# Mutating a nanobody against a Neisseriaceae protein-tyrosine-phosphatase

The target is a protein-tyrosine-phosphatase from Neisseriaceae.

Target sequence: MYQNILIVCVGNICRSPTAEQLLRKRLPKLNIYSAGLYVPAPRDADFQAIKTALKHGVIIAGHVARQLTKDMCREADLILVMEPSQIDSVAEIAPSSRSKTMLFAQWNAKKSIPDPYMQSEEFFELVYQHLEEAAELWSNKLSNQTAG

Starting nanobody, numbered sequentially rather than by an antibody scheme: EVQLVESGGGLVQPGGSLRLSCAASGRTFSFYFMAWYRQAPGKGRELVAGITRSGSTLYADSVKGRFTISRDNAKNTLYLQMNSLRPEDTAVYYCVAVATEKGPSPIRSYYRVLYWGQGTLVTVSS

A model of the two together, with the target as the first chain:
Amino acid sequence: MYQNILIVCVGNICRSPTAEQLLRKRLPKLNIYSAGLYVPAPRDADFQAIKTALKHGVIIAGHVARQLTKDMCREADLILVMEPSQIDSVAEIAPSSRSKTMLFAQWNAKKSIPDPYMQSEEFFELVYQHLEEAAELWSNKLSNQTAG
Amino acid sequence: EVQLVESGGGLVQPGGSLRLSCAASGRTFSFYFMAWYRQAPGKGRELVAGITRSGSTLYADSVKGRFTISRDNAKNTLYLQMNSLRPEDTAVYYCVAVATEKGPSPIRSYYRVLYWGQGTLVTVSS
């Protein structure tokens, strides 16, 4: 039974903070958090990501980007990444975690969710829609485990 | 425990101005984000303006150019200067603060807590 879910992207400023809030909204009883593969210093979420989420009524402001650690991976029951190559990147940090690492868009044809960083407002909106769809599909899968 | 208390609401004529304040008490230097939301009668809460700890601001399109959000980190106080007020600005205005708390484990090394004030009424009418 999944309890601790860790969502991962590269910088933990655009995709994973948004995904974290979208999934937590749908599954408030689970422990849902995010981290990044490369976070040289703590910082706020990307400002365009904050604006895009707010247009949809989602608050990601106040997020503090943080570096993914082996201990976080060990504690997680499920690790969700944005792109297939990031499965390998997580395994480089925590080799035993490969078997519990899946795509955030796993149930949406295993699509990659592209990095909107420094792209247009329209591209941030497209990525938001992909994250929301993936979060809804995961919430359906994970709700079945908690409905029993 | 953080508590947020709004003040400065009232009745004002169209075209007038009000300044809202929100005093935060409790542990305060962990606020990464503060915001004003409003709720008009029969409507949901909507974002009005937000400000990060570093001073970056954002505004709803309906208030850009008329409202100014600011914060005094030393006093842990949030402000909203509202100019050129319109009847459609009539609402209860809520202060929101986002704090982080230290968590008990690696995956939960911190977590966000949202605090909401009780609201202050702004009425814009002749």
């Amino acid at each position: 039974m999944y309890q601790n879910i860790l969502i991962v992207c590269v910088g933990n400023i655009c995709r994973s903070p948004t995904a974290e809030q979208l999934l937590r909204k749908r599954l408030p009883k689970l422990n849902i958090y995010s981290a990044g593969l490369y976070v040289p210093a703590p910082r706020d979420a990307d400002f365009q990501a904050i604006k895009t989420a707010l247009k949809h009524g989602v608050i990601i402001a106040g997020h503090v980007a943080r570096q993914l650690t082996k201990d976080m991976c060990r504690e997680a029951d499920l690790i969700l990444v944005m792109e297939p190559s990031q499965i390998d990147s997580v395994a480089e940090i925590a080799p035993s975690s490969r078997s519990k690492t899946m795509l955030f868009a796993q149930w949406n044809a295993k699509k990659s969710i592209p990095d909107p960083y420094m792209q247009s407002e329209e591209f941030f909106e497209l990525v938001y829609q992909h994250l929301e769809e993936a979060a809804e599909l995961w919430s359906n899968k994970l709700s079945n485990q908690t409905a029993g | 425990e953080v508590q947020l208390v709004e003040s400065g609401g009232g009745l004002v004529q169209p075209g007038g101005s009000l300044r809202l304040s929100c005093a935060a008490s409790g542990r305060t230097f962990s606020f990464y984000f503060m915001a004003w939301y409003r709720q008009a009668p029969g409507k949901g809460r909507e974002l009005v303006a937000g400000i990060t700890r570093s001073g970056s601001t954002l505004y709803a399109d309906s208030v850009k150019g008329r409202f100014t959000i600011s914060r005094d980190n030393a006093k842990n106080t949030l402000y909203l200067q509202m100019n050129s007020l319109r009847p459609e600005d009539t609402a209860v205005y809520y202060c929101v603060a986002v704090a982080t708390e230290k968590g008990p484990s690696p995956i939960r090394s911190y977590y966000r807590v949202l605090y909401w004030g009780q609201g202050t009424l702004v009425t814009v009418s002749s």

All structures and binding effects here are computed predictions, and none has been tested in an experiment.

1. The first mutant pairs S109F with Y110I in the binder's CDR3 loop, and it is predicted to bind more weakly than the starting design. S109 hydrogen-bonds to R66 in a target loop, whereas phenylalanine has no hydroxyl and only grazes that arginine. Position 110 makes little contact before or after. The backbone hydrogen bond from binder P106 to R66 also disappears, so a looser hold on R66 is a plausible cause, though the mutations cannot be judged separately. The starting design remains the running best.

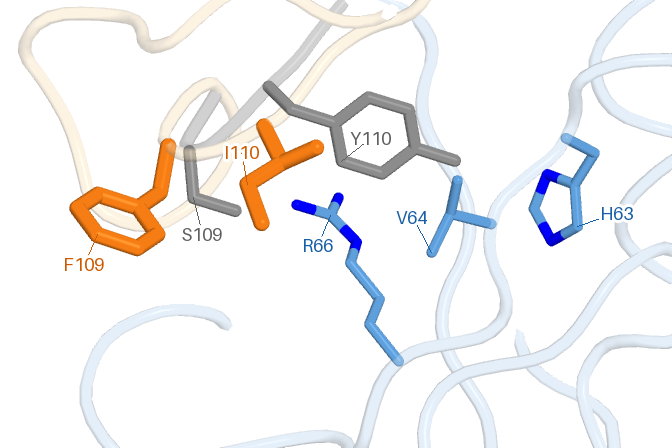
S109F and Y110I near target H63, V64 and R66, with old side chains in gray, new ones in orange and target residues in blue. These views use one predicted model apiece and draw its polar contacts as dashes; the text follows the consensus of the predictions, so the two can differ.

2. R112F, also in CDR3, is expected to hurt binding severely. The arginine lies against target I59 and G62 and hydrogen-bonds to the backbone of I59 and A61. Its guanidinium group suits the carbonyl oxygens of a loop, to which a phenyl ring can donate no such bonds. The phenylalanine cannot be placed reliably in the model, so its own contacts are uncertain. R112 stays.

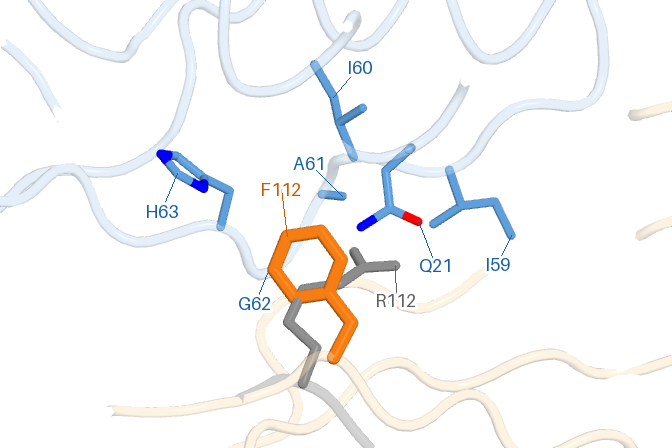
R112F beside target Q21 and the stretch from I59 to H63.

3. Together, the CDR3 mutations R108E and Y110R underperform in silico. Binder R108 rests against target N31 and Y33, and the glutamate keeps only Y33. The new arginine at 110 reaches target V64, but binder P106 loses target M72 and binder Y111 loses target Y33. These scattered losses may outweigh the gain, although neither charge change is tested alone. Both are dropped.

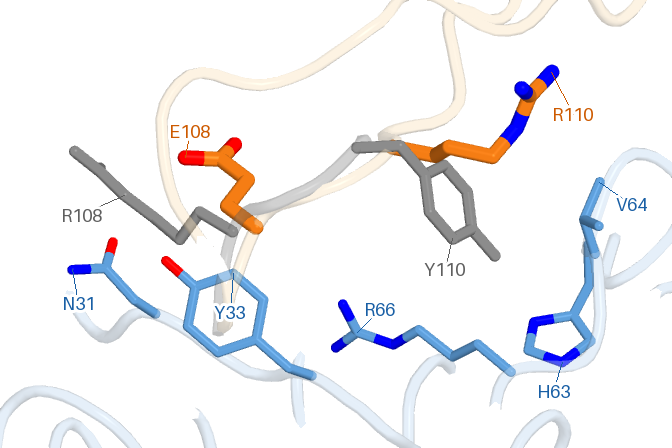
R108E and Y110R with target N31, Y33, V64 and R66.

4. Y110S on its own leaves predicted binding about the same. The tyrosine only brushes target Y33 and R66, and serine does likewise, while binder R112 picks up a contact with target I60. The aromatic ring seems to contribute little in this design. With no clear gain, the running best keeps Y110.

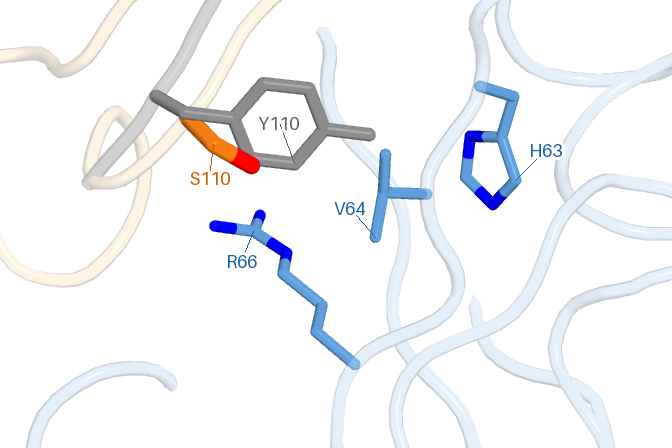
Y110S near target H63, V64 and R66.

5. In CDR1, Y32R is predicted to boost binding. The tyrosine sits against target G62 and V64, and arginine preserves that packing while adding a salt bridge to D44 in another target loop. Its long stem can evidently stand in for the ring, and the charge pair probably explains the gain, despite binder Y111 losing touch with target Y33. This mutant becomes the running best.

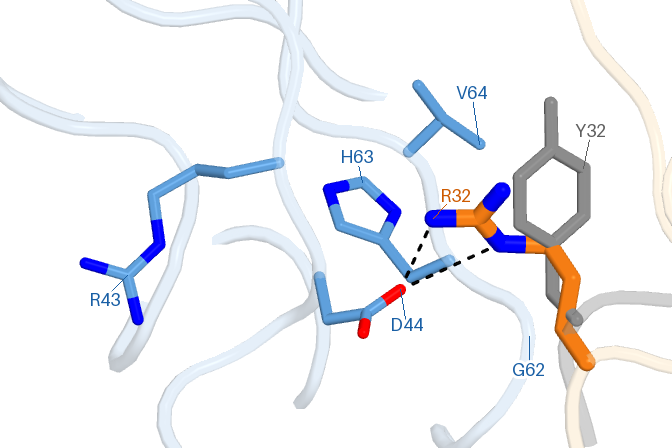
Y32R with target R43, D44, G62 and V64.

6. Combining T57L and L58Y in CDR2 makes no appreciable difference in silico. Position 57 hardly reaches target F47 with either side chain. L58 lies along a target helix, touching F47, K51 and L54, and tyrosine trades F47 for K55. Binder F33 also gains a contact with target I59. The packing appears to be rearranged without improving, and neither mutation is kept.

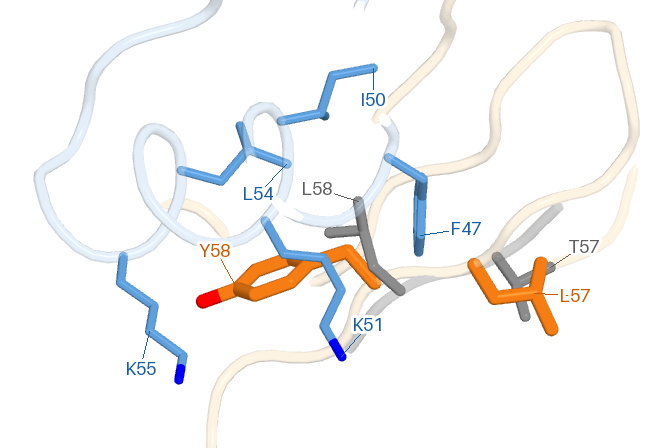
T57L and L58Y beside target F47, I50, K51, L54 and K55.

7. Back in CDR3, R112T is predicted to diminish binding. In the running best, the arginine hydrogen-bonds to target Q21 as well as to the backbone of I59 and A61, and it nestles against I59, I60 and G62. Threonine manages only a glancing contact with G62. Since both a large aromatic and a short polar residue fall short here, the position probably needs reach and hydrogen-bond donors together. R112 is retained.

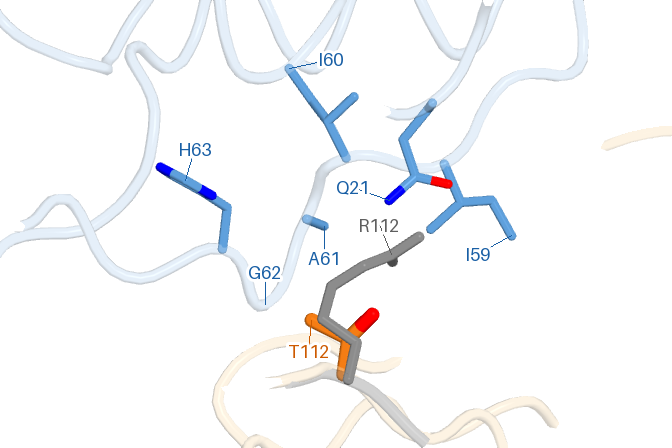
R112T with target Q21, I59, I60, A61 and G62.

8. The CDR3 double mutant P106Y and I107W is far inferior by the score and is set aside. I107 fits among target L6, Y33, E75 and A76, with backbone hydrogen bonds to R66 and E75. Tryptophan spreads onto target N4 and I5 as well but loses the bond to E75. Tyrosine at 106 gives up target M72, and binder S105 loses its own bond to E75. The added bulk, or the loss of proline's rigidity, may distort the loop in a way that extra packing cannot repay.

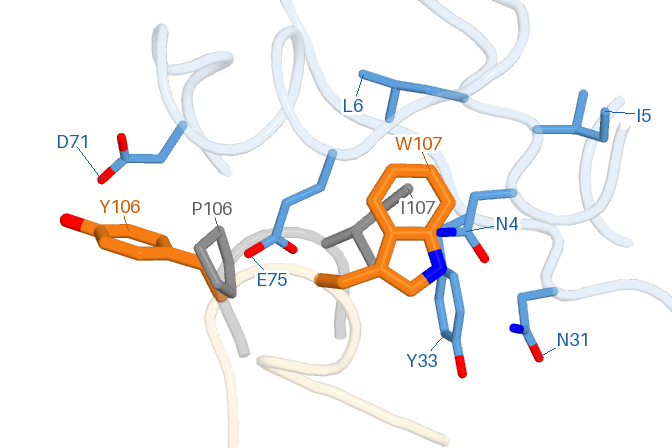
P106Y and I107W among target N4, I5, L6, Y33, D71 and E75.

9. With Y110G, the nanobody is predicted to bind much more weakly. In the running best, this CDR3 tyrosine leans on target V64, while glycine just skims R66. The losses spread: binder R32 lets go of target G62, and binder T100 loses both its hydrogen bond to the G62 backbone and its contact with V64. Serine was tolerated here in the starting design, so glycine's flexibility may matter more than the missing ring. Y110 stays.

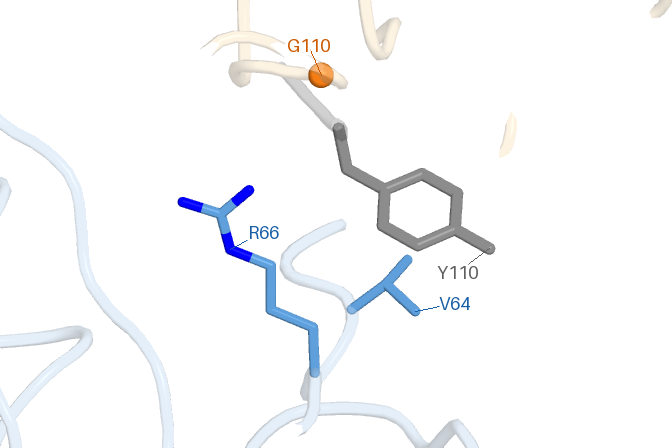
Y110G next to target V64 and R66.

10. I107S in CDR3 underperforms by a wide margin in silico and is discarded. Serine keeps the backbone hydrogen bond to target R66, still bonds to E75 and touches M72, which binder P106 no longer does. What goes is isoleucine's packing against L6 and Y33 on the target's strands and against E75 and A76. Because polar links survive, the result suggests that filling this largely hydrophobic patch is central to the position's role.

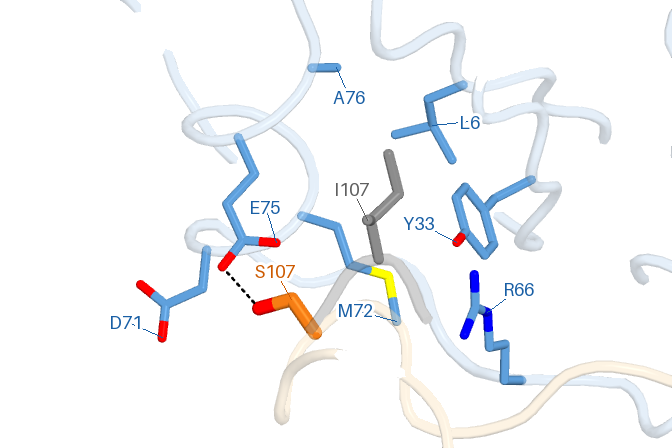
I107S among target L6, Y33, R66, M72, E75 and A76.

11. Y110V comes out about level with the running best by the score. Valine makes only faint contact with target V64 and R66, while binder T52 slips off target F47 and binder R112 off target I59. Those losses carry no evident cost. Taken with serine and glycine, valine suggests that this CDR3 position benefits from having a side chain, though not necessarily a large one. The running best is unchanged.

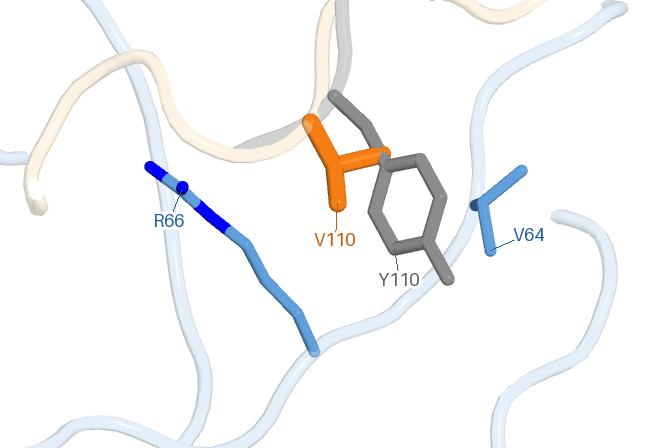
Y110V next to target V64 and R66.

12. S109E, one residue earlier in CDR3, is expected to hurt binding. It replaces serine's hydrogen bond to target R66 with a salt bridge to the same residue, which looks favorable, so the contacts do not explain the result. Glutamate may be too long for the space, or stripping water from its charge may cost more than the pairing returns. S109 is kept.

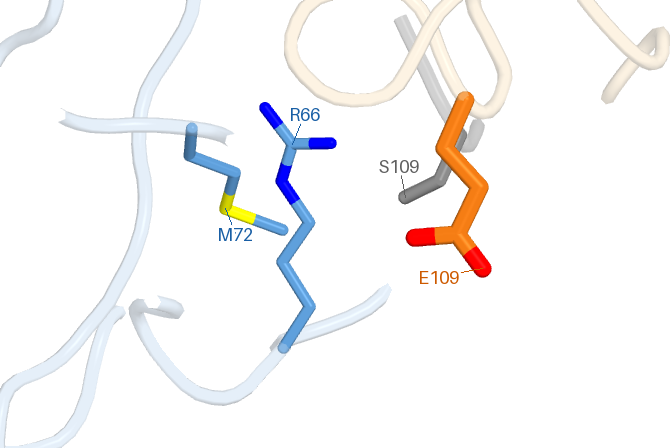
S109E with target R66 and M72.

13. The CDR3 mutation R108Q outperforms the running best in silico. Glutamine still lies against target Y33 but lacks arginine's hydrogen bond to it. Binder P106 shifts from target M72 to E75, binder S105 loses its bond to E75, and binder I107 loses target L6. These changes offer no obvious reason for a gain. One possibility is that removing a positive charge near target R66 eases repulsion. R108Q is carried forward alongside Y32R.

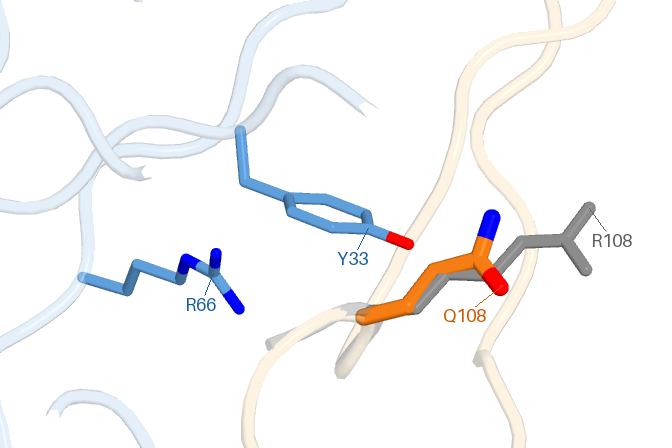
R108Q with target Y33 and R66.

14. R32Y in CDR1 and V98M in CDR3 are together predicted to diminish binding sharply. Restoring tyrosine removes the salt bridge to target D44. Methionine presses on target G62, which valine scarcely reached, while binder T100 loses its hold on G62 and V64 and binder R112 loses target I60. Binder I107 does regain target L6. Mutant 5 suggests that the reversion accounts for some of the drop, and crowding by methionine may add to it. Neither mutation is adopted.

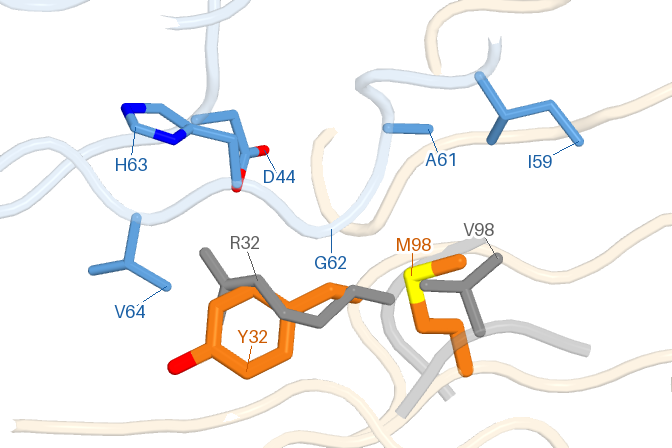
R32Y and V98M near target D44, I59, A61, G62 and V64.

15. A mutant carrying Q108W and Y110L in CDR3 is predicted to bind far more weakly. Where glutamine touches only target Y33, tryptophan also reaches L6, R66 and M72, and leucine gives up tyrosine's contact with target V64. Binder I107 gains target D71 and M72, but binder P106 loses D71, E75 and its backbone hydrogen bond to R66. As in mutant 8, added bulk may unseat the loop, though the blame cannot be assigned to one mutation. The running best stands.

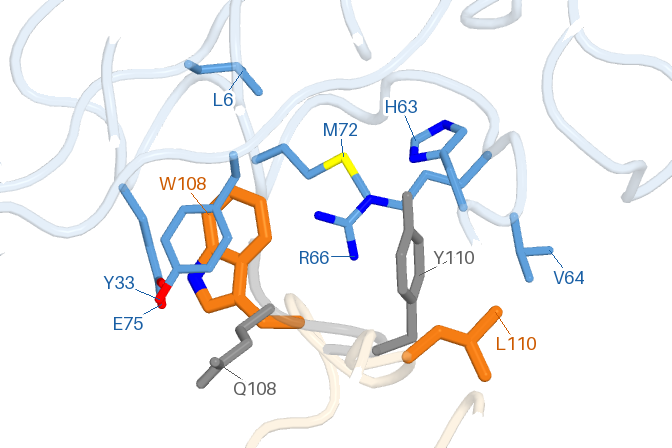
Q108W and Y110L among target L6, Y33, V64, R66 and M72.

16. T52L and L58I, both in CDR2, are expected to help binding. T52 touches only F47 on the target helix, and the larger, nonpolar leucine reaches I50 too. Isoleucine at 58 preserves the contacts with target F47, K51 and L54, and binder F33 gains target I59. Fuller hydrophobic coverage of the helix is a likely explanation, with the credit belonging to the pair. Both mutations are kept.

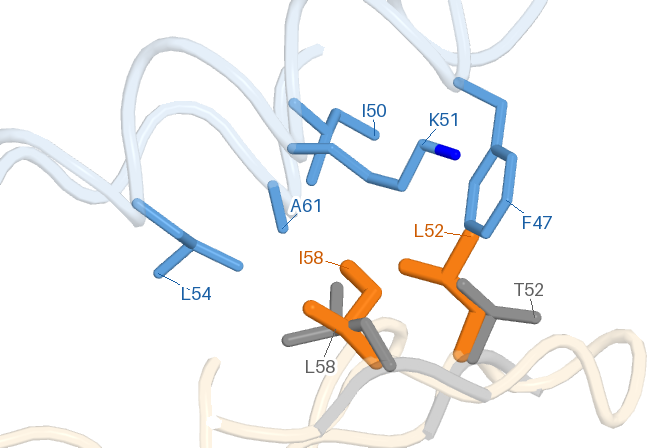
T52L and L58I beside target F47, I50, K51 and L54.

The best design overall is mutant 16, which carries Y32R, T52L, L58I and R108Q. It is predicted to bind far more tightly than the starting nanobody, and its interface is modeled with confidence.

Final sequence: EVQLVESGGGLVQPGGSLRLSCAASGRTFSFRFMAWYRQAPGKGRELVAGILRSGSTIYADSVKGRFTISRDNAKNTLYLQMNSLRPEDTAVYYCVAVATEKGPSPIQSYYRVLYWGQGTLVTVSS

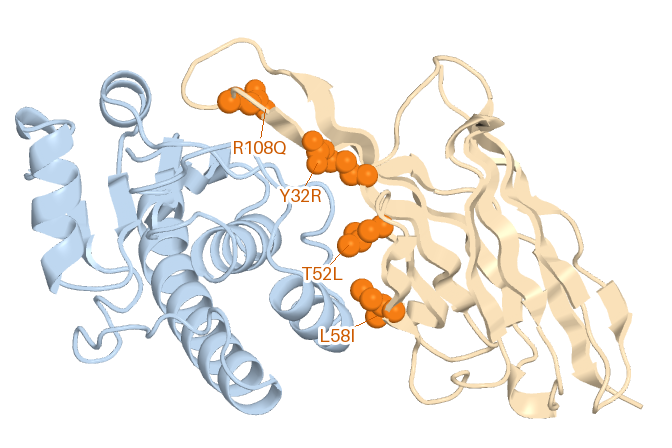
The whole final complex, with the target in pale blue, the binder in pale orange and the side chains changed by Y32R, T52L, L58I and R108Q as orange spheres.

Against this target, the predictions favor long, polar side chains around the loop from I59 to V64. Arginine at binder position 112 bonds to that loop's backbone and to target Q21, and it is preferred over phenylalanine or threonine, even though the final model puts it near the like charge of target R24. Arginine at 32 lies on the same loop while pairing with target D44, and binder T100 adds a hydrogen bond to the backbone of target G62. Along the target helix from F47 to L54, the preference is for aliphatic residues, with leucine at 52 and isoleucine at 58 favored as a pair.

Around target Y33, R66 and E75, the predictions favor a compact stretch of CDR3: a medium-sized hydrophobe such as isoleucine at 107, neutral glutamine at 108 and small, polar serine at 109, with P106 keeping its backbone bond to R66. Position 110 accepts tyrosine, serine or valine, but glycine is best avoided. So are serine at 107, glutamate at 109 and, on the evidence of double mutants only, large aromatics from 106 to 109. In this stretch, extra packing or a new salt bridge is no guarantee of tighter predicted binding.